Designing a minibinder against a VOC domain-containing protein from Bacteroidota

A phenylalanine on a target helix is the most distinctive residue of this site, set among isoleucines and glutamates with polar loops nearby. The target is a VOC domain-containing protein from Bacteroidota, and the binder is a helical miniprotein of 86 residues. All structures and binding outcomes here come from computation, not experiment.

Target sequence: MIEFIRADHINICVPPERLEEALIFYTEIVGLRKIARPDHLFTTPGYWFDIGDIQLHVGVEPLKPVSVRHIAFEIKNMDNALKHIKAHNVEILEEPVIPGRKRFAFHDPFGNRMELLQIVEL

Starting binder sequence: QDEEDERLVASFRRELQTIQRAFEQGRVSAAQAEQAAQQLLRRMRQGGRGMEGEIEEAYIRARVHLAILLPRIRFELERERRRQQQ

Co-folded model of the target and the binder:
């Protein structure tokens, strides 16, 4: 019997030669805070970030084709998020309407799909 | 060398802004913008080797902003191609 509590972190990957671009994208454009990574425990480079109550981990792997696989995060204030993402010239991807939710997606520059959603009352 | 690298990064940023403005204002086609962006990327890859410190950070920021712009241009290019096929 597995008694889950919550997701602890999410891991995404970028090409190894573009890891520093990912650092700038996620801190300066997405607005995440970089946190300490115990680098001595790993044989590959990476960066960790706070994202809400969990962590985003960015590691490295060769470039993968774009796919429908994605991460979805609940956020506050969808209008502010849209304004912010558009101000940084990131392309907005529309998502099908789900009652009780406002949402949109975007790709990071490395092919990872990110969805942002806000729970709203019907 | 640091002065040369600073001037090179500044030139990359200016060219990127020129491409972005021309594309957003409709002064060039998506195909023209895509070609210009690809040429800029090639120059960045060649000219950015060996940069360090704050100059390298500025170079990487320019690379990130180009990487954000390219998909927008390519999306519009695909839309233009689909309209031509109809």
């Amino acid at each position: 019997m597995i008694e889950f509590i919550r997701a602890d972190h999410i891991n995404i990957c970028v090409p190894p030669e573009r890891l520093e671009e990912a650092l700038i994208f996620y801190t300066e454009i997405v607005g995440l805070r970089k946190i300490a990574r115990p680098d001595h425990l790993f044989t590959t480079p990476g960066y960790w970030f706070d994202i809400g109550d969990i962590q985003l981990h960015v590691g490295v792997e060769p470039l993968k084709p774009v796919s429908v696989r994605h991460i979805a995060f609940e956020i506050k204030n969808m209008d502010n998020a849209l304004k912010h993402i558009k101000a940084h010239n990131v392309e907005i991807l529309e998502e099908p309407v789900i009652p009780g939710r406002k949402r949109f997606a975007f790709h990071d520059p490395f092919g990872n799909r990110m969805e942002l959603l806000q729970i709203v009352e019907l | 060398q640091d002065e040369e690298d600073e001037r090179l990064v500044a030139s990359f940023r200016r060219e990127l802004q020129t491409i972005q403005r021309a594309f957003e204002q409709g002064r060039v086609s998506a195909a023209q913008a895509e070609q210009a962006a690809q040429q800029l990327l090639r120059r960045m890859r060649q000219g950015g080797r060996g940069m360090e410190g704050e100059i390298e950070e500025a170079y990487i920021r320019a690379r990130v902003h180009l990487a954000i712009l390219l998909p927008r241009i390519r999306f519009e290019l695909e839309r233009e191609r689909r309209r031509q096929q109809q």

The binder presents its third helix to the target. Binder Ile60, Val64 and Ile68 cover a patch that includes target Ile24, Phe25 and Val90. Binder Arg61 and Arg63 form salt bridges with target Glu28 and Glu21, respectively, while binder Arg72 and Phe75 reach target Asn89 and Glu91. Edits are always to the binder, on its third helix unless stated otherwise. Each variant is built from and compared with the best design so far, called the reference.

1. Ile60Val/Arg61Tyr/Ile68Thr is predicted to impair binding, and the starting design remains the reference. The variant cannot be placed reliably on the target. Valine shortens the side chain that lay against target Glu20, Glu21 and Ile24, tyrosine cannot form a salt bridge with Glu28, and threonine brings a hydroxyl to the nonpolar Phe25 and Val90. Any of these could be responsible.

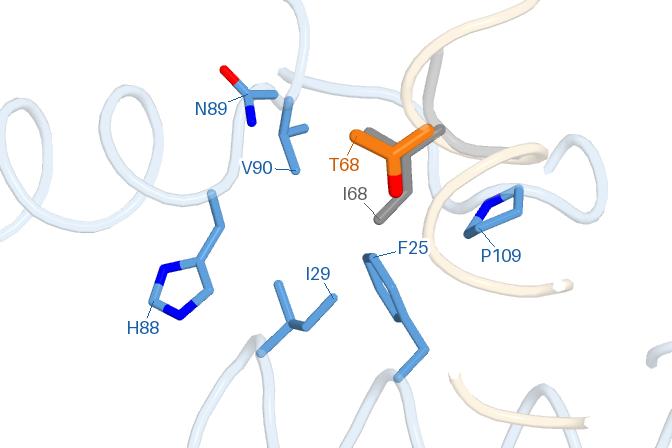
Ile68Thr overlaid on the earlier pose near target Phe25, Asn89 and Val90, with the old side chain gray, the new one orange and target residues blue. Dashes in these pictures mark polar contacts in a single prediction; some don't hold up in repeat predictions, and the text doesn't count them.

2. With Arg61Tyr/Phe75Glu, predicted binding is reduced and the variant is dropped. No dependable pose emerges. The charge that paired with target Glu28 is gone, and a carboxylate replaces the ring that rested on target Glu91. Both edits make the binder more negative opposite an acidic surface, a plausible reason for the loss.

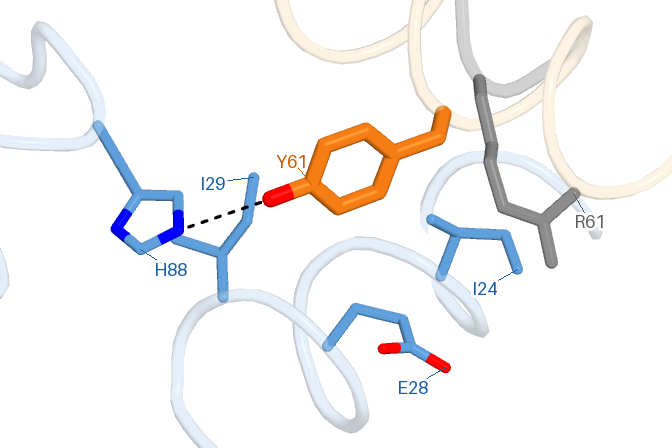
Arg61Tyr near target Ile24 and Glu28.

3. Arg72Glu is inferior by the score and is not kept. The arginine lay against target Asn89 and hydrogen-bonded to it, whereas the variant's placement is uncertain. Glutamate cannot donate that bond and may be repelled by the nearby target Glu91.

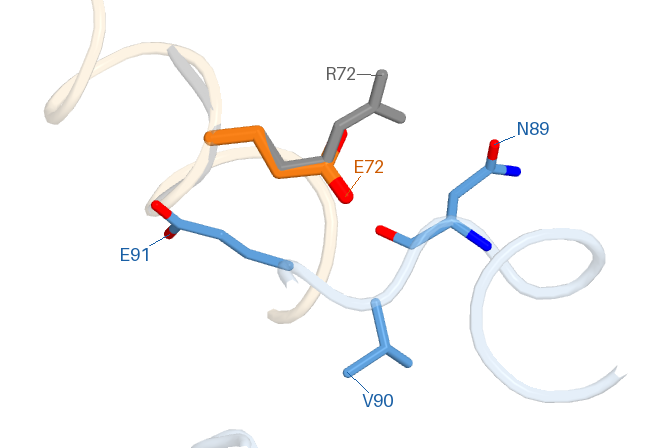
Arg72Glu overlaid on the earlier pose near target Asn89, Val90 and Glu91.

4. Glu57Lys/Phe75Leu is predicted to boost binding greatly and becomes the reference. The contacts do not explain the gain. Glu57 only grazed target Ile24, Lys57 has no consistent partner, and Leu75 touches target Glu91 less than phenylalanine did. A more positive binder may suit the acidic site, or leucine may fit more easily, but the effects cannot be separated.

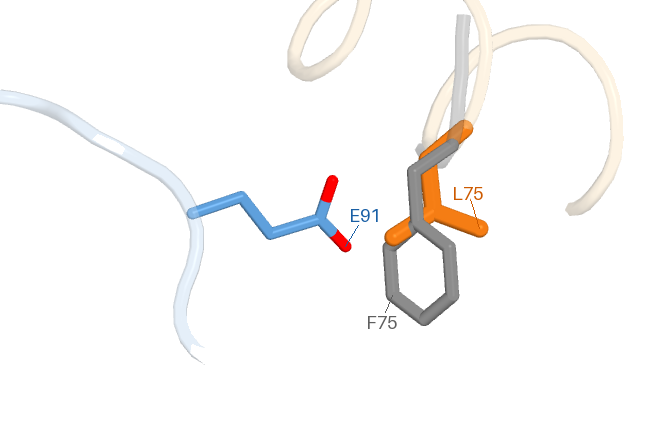
Phe75Leu beside target Glu91.

5. Arg61Ala/Leu75Tyr is predicted to diminish binding sharply, so the reference stands. The model finds no convincing arrangement for the complex. Alanine can reproduce neither the arginine's packing on target Ile24 and Glu28 nor its salt bridge, and tyrosine returns a bulky ring to the position facing Glu91.

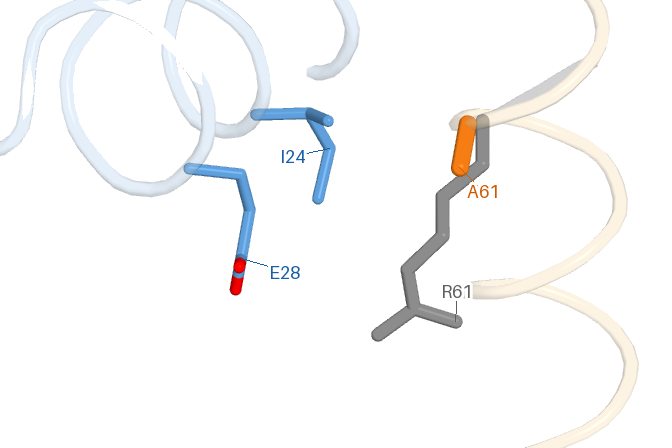
Arg61Ala near target Ile24 and Glu28.

6. Predicted binding is reduced by Ala67Arg, which is discarded. Alanine made only light contact with target Arg18, Glu21 and Pro109. Arginine presses against Arg18 and Glu21, bringing like charges together, and binder Arg61 loses its packing on target Glu28. Repulsion and crowding probably outweigh the added contact.

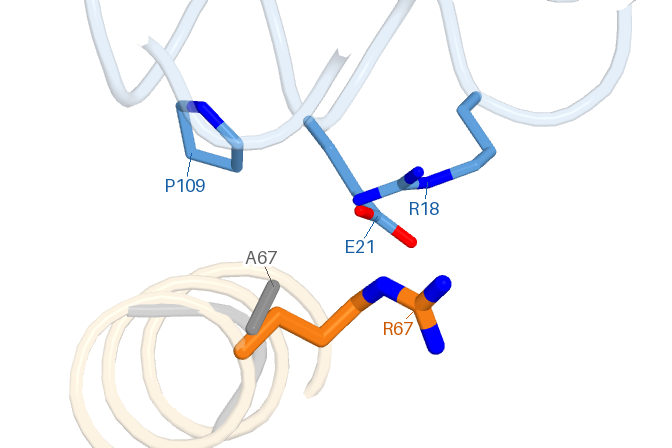
Ala67Arg among target Arg18, Glu21 and Pro109.

7. Glu24Arg/Leu75Ala leaves predicted binding essentially unchanged and is not adopted. Binder Glu24, on the first helix, brushed target Asn89, and its replacement finds no stable contact. Ala75 skims target Glu91 as leucine did, while binder Lys57 now rests on target Ile24. Both edited positions appear peripheral in this pose.

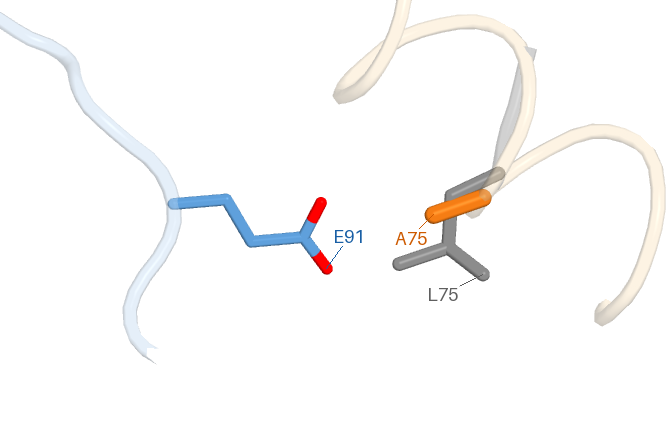
Leu75Ala beside target Glu91.

8. Arg63Ile is about level with the reference by the score, and arginine is retained. Isoleucine still lies against target Glu21 but cannot pair with its charge. Binder Arg45 takes over the salt bridge, though it also presses against the like-charged target Arg18. This exchange may mask the cost of removing Arg63.

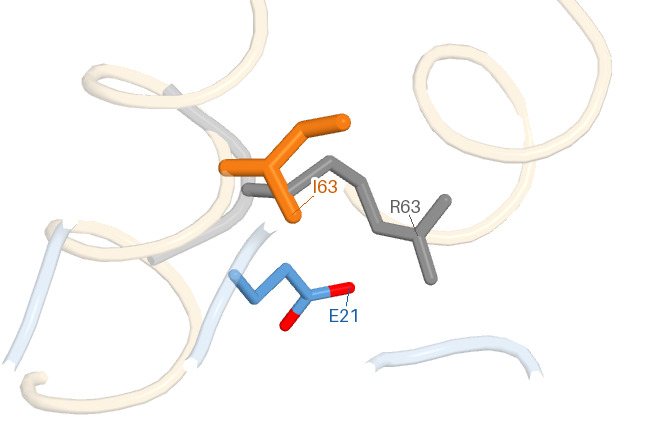
Arg63Ile beside target Glu21.

9. Arg63Met/Arg72Ala is predicted to impair binding and is set aside. Methionine loses the salt bridge to target Glu21 and hardly reaches that residue. Alanine gives up the hydrogen bond to target Asn89 and most of the contact with Glu91. Binder Leu75 settles against Glu91, apparently too little to make up for the lost polar interactions.

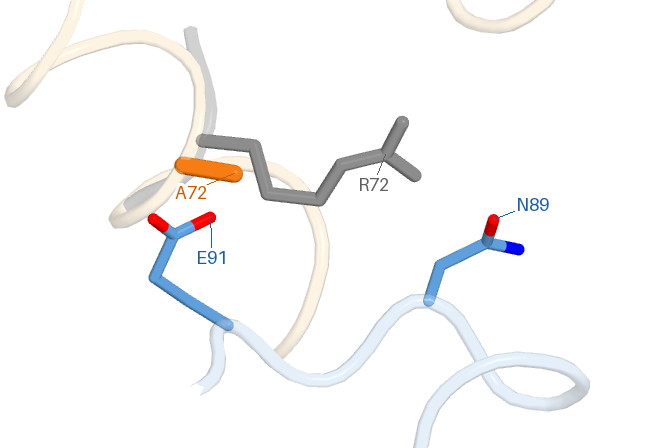
Arg72Ala near target Asn89 and Glu91.

10. For Arg63Leu/Ala67Val, predicted binding is reduced, leaving the reference in place. Leucine keeps the packing on target Glu21 without the salt bridge, and this time no other residue steps in. Valine sits more firmly on target Pro109 than alanine did. Either the missing charge pair or the branched side chain at 67 could account for the decline.

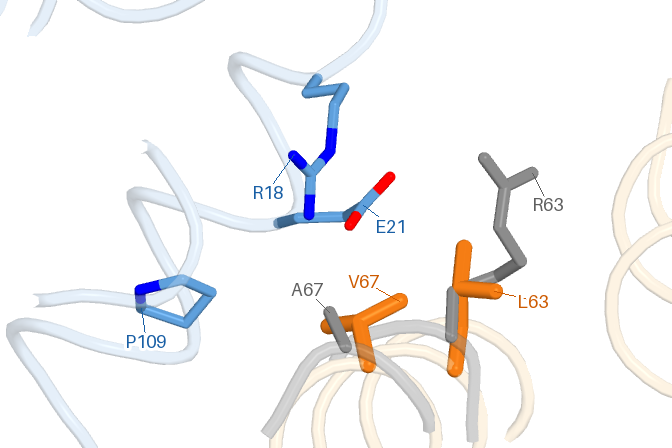
Arg63Leu and Ala67Val near target Arg18, Glu21 and Pro109.

11. Glu24Lys/Ile60Arg/Arg61Met is far inferior by the score and is rejected. Its pose is too uncertain to read. The first-helix edit alters only a marginal contact with target Asn89, but Arg60 replaces a compact side chain lying on Glu20 and Glu21, and Met61 cannot pair with Glu28. Adding positive charge near an acidic surface is evidently not enough, and its placement probably matters.

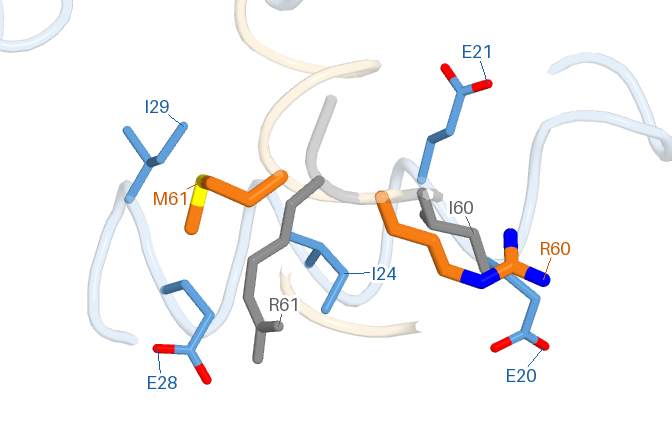
Ile60Arg and Arg61Met near target Glu20, Glu21, Ile24 and Glu28.

12. Arg72His is predicted to improve binding and gives the new reference. Arginine hydrogen-bonded to target Asn89 and lay against both it and Glu91. Histidine keeps the Glu91 contact and bonds to the backbone of Asn89, although binder Arg61 slips off target Ile24. A shorter, less flexible side chain anchored to the main chain may hold this loop more precisely.

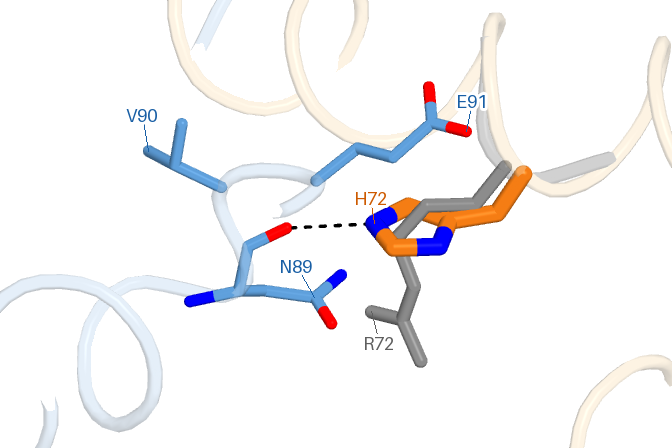
Arg72His beside target Asn89, Val90 and Glu91.

13. Ala67Arg, now in the His72 background, is predicted to diminish binding severely and is not carried forward. The alanine's light contacts with target Arg18, Glu21 and Pro109 give way to a complex with no trustworthy pose. This agrees with the earlier suggestion that a long cation fits poorly beside Arg18.

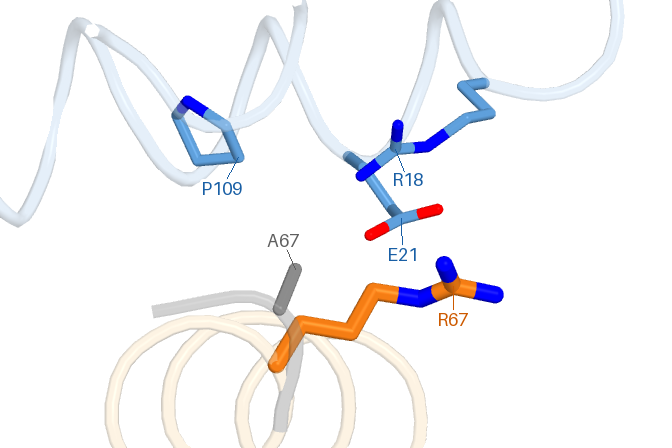
Ala67Arg near target Arg18, Glu21 and Pro109.

14. Ala67Arg/Pro71Gln is inferior by the score, so the reference holds. Arg67 forms a salt bridge with target Glu21 but still crowds Arg18. Gln71, replacing a proline that grazed target Glu91, hydrogen-bonds to the backbone of Asp108. Binder His72 trades its Asn89 backbone bond for one to Glu91, Leu75 leans on Glu91, and Arg61 loses packing on Glu28. The new bonds seem not to cover the cost of Arg67.

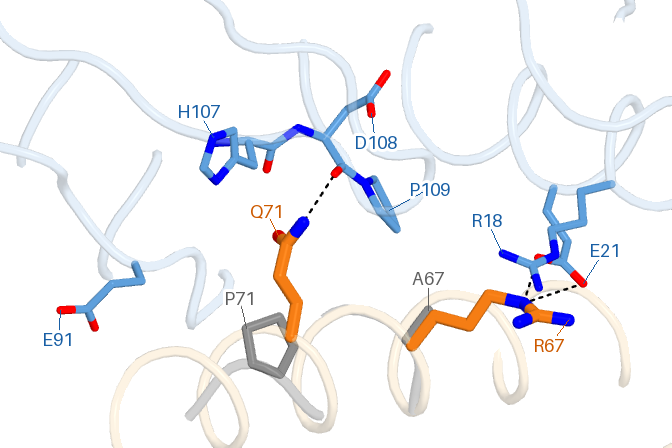
Ala67Arg and Pro71Gln near target Arg18, Glu21, Asp108 and Pro109.

15. With Pro71Gln alone, predicted binding is effectively unchanged, and proline stays. Glutamine reaches a target strand, lying against His107 and bonding to the backbone of Asp108. Binder Gln20 gains a hydrogen bond to target Asn89 and Leu75 contacts Glu91, but His72 again swaps the Asn89 backbone for Glu91. Gains and losses appear to cancel, which points to Arg67 as the liability in the previous variant.

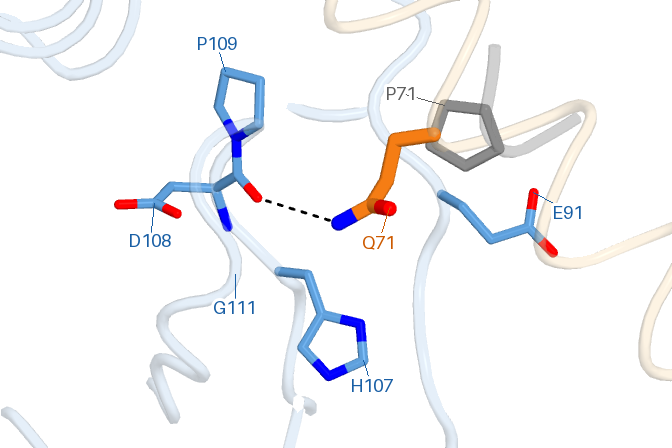
Pro71Gln near target Glu91, His107 and Asp108.

16. Ala67Ser/His72Arg is predicted to impair binding and is dropped. Serine touches target Arg18, Glu21 and Pro109 as lightly as alanine did. Arginine bonds to and rests on target Asn89, but lacks the histidine's backbone bond and Glu91 packing. Undoing the earlier gain at 72 is the likelier cause, though serine may contribute.

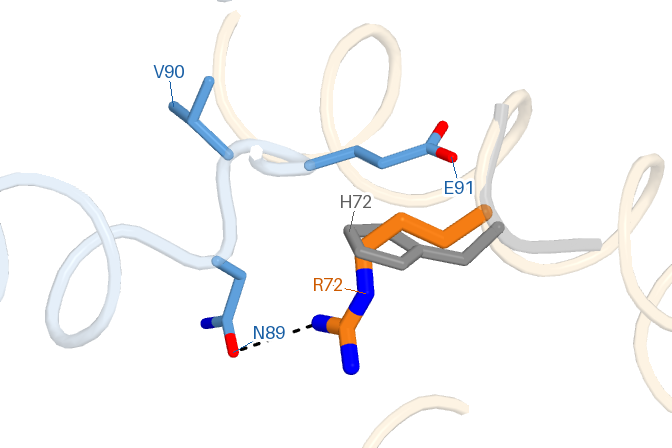
His72Arg beside target Asn89, Val90 and Glu91.

17. Predicted binding is greatly reduced by Arg63Lys/Ala67Ser/Leu75Phe, and the reference is kept. Lysine preserves the salt bridge to target Glu21, serine gains a hydrogen bond to Arg18, and phenylalanine loses even the leucine's faint hold on Glu91. Binder Glu24, His65 and Ile68 add contacts with target Asn89, Ile29 and Pro109, respectively. These changes do not explain so large a fall, although restoring Phe75 reverses part of variant 4.

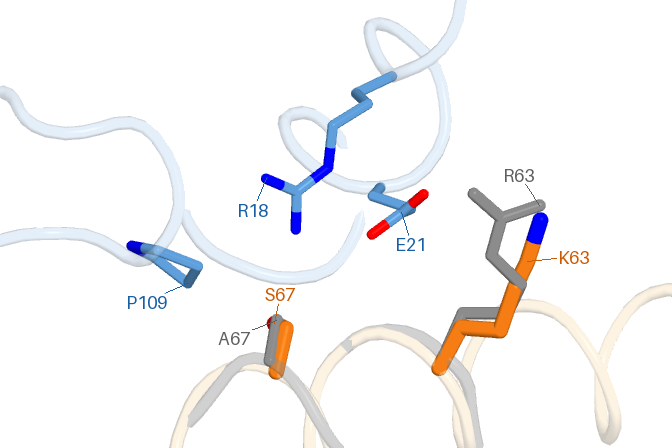
Arg63Lys and Ala67Ser near target Arg18, Glu21 and Pro109.

18. Ile60Thr/Pro71Gln/His72Asn is superior by the score and becomes the reference. Threonine keeps the isoleucine's contacts with target Glu20, Glu21 and Ile24, and its hydroxyl may suit this partly polar surface. Gln71 lies against target His107 and bonds to its backbone, while Asn72 bonds to the backbones of Asn89 and Glu91. Binder Arg61 regains target Ile24, and Leu75 rests on Glu91 and Leu93. Pro71Gln alone made no appreciable difference, so the gain presumably needs one or both of its companions.

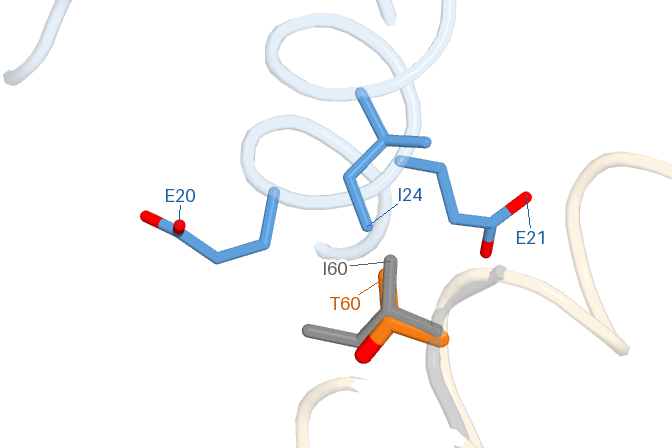
Ile60Thr against target Glu20, Glu21 and Ile24.

The best design overall is variant 18, which carries Glu57Lys/Ile60Thr/Pro71Gln/Arg72Asn/Phe75Leu relative to the start. Its predicted binding is greatly improved, and its interface is modelled with confidence.

Final binder sequence: QDEEDERLVASFRRELQTIQRAFEQGRVSAAQAEQAAQQLLRRMRQGGRGMEGEIEKAYTRARVHLAILLQNIRLELERERRRQQQ

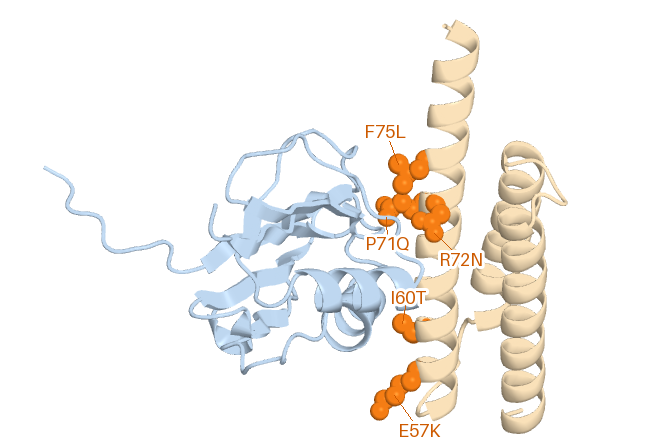
The whole final complex, with the target pale blue, the binder pale orange and side chains that differ from the start as orange spheres.

The predictions favor a helix with a nonpolar center and well-placed polar groups around it. Binder Val64 and Ile68 cover target Ile24, Phe25 and Val90, though neither is tested alone, and a compact threonine or isoleucine serves at 60. Arg61 pairs with target Glu28, and every variant lacking it fares worse, always alongside other edits. Target Glu21 appears to want a cation, supplied by Arg63 or, in one variant, Arg45.

Farther along the helix, the predictions favor short, neutral hydrogen-bonding side chains at 72, asparagine or histidine, directed at the backbone of the target's Asn89 loop. Gln71 reaches the His107 backbone in company with Asn72, leucine suits 75, and Arg79 forms a salt bridge with target Glu91. Position 67, facing target Pro109, is best left as alanine. The clearest things to avoid are arginine at 67, next to target Arg18, and glutamate at 72, near target Glu91. Aromatic rings at 75 also look unfavorable, though that evidence comes only from combined edits.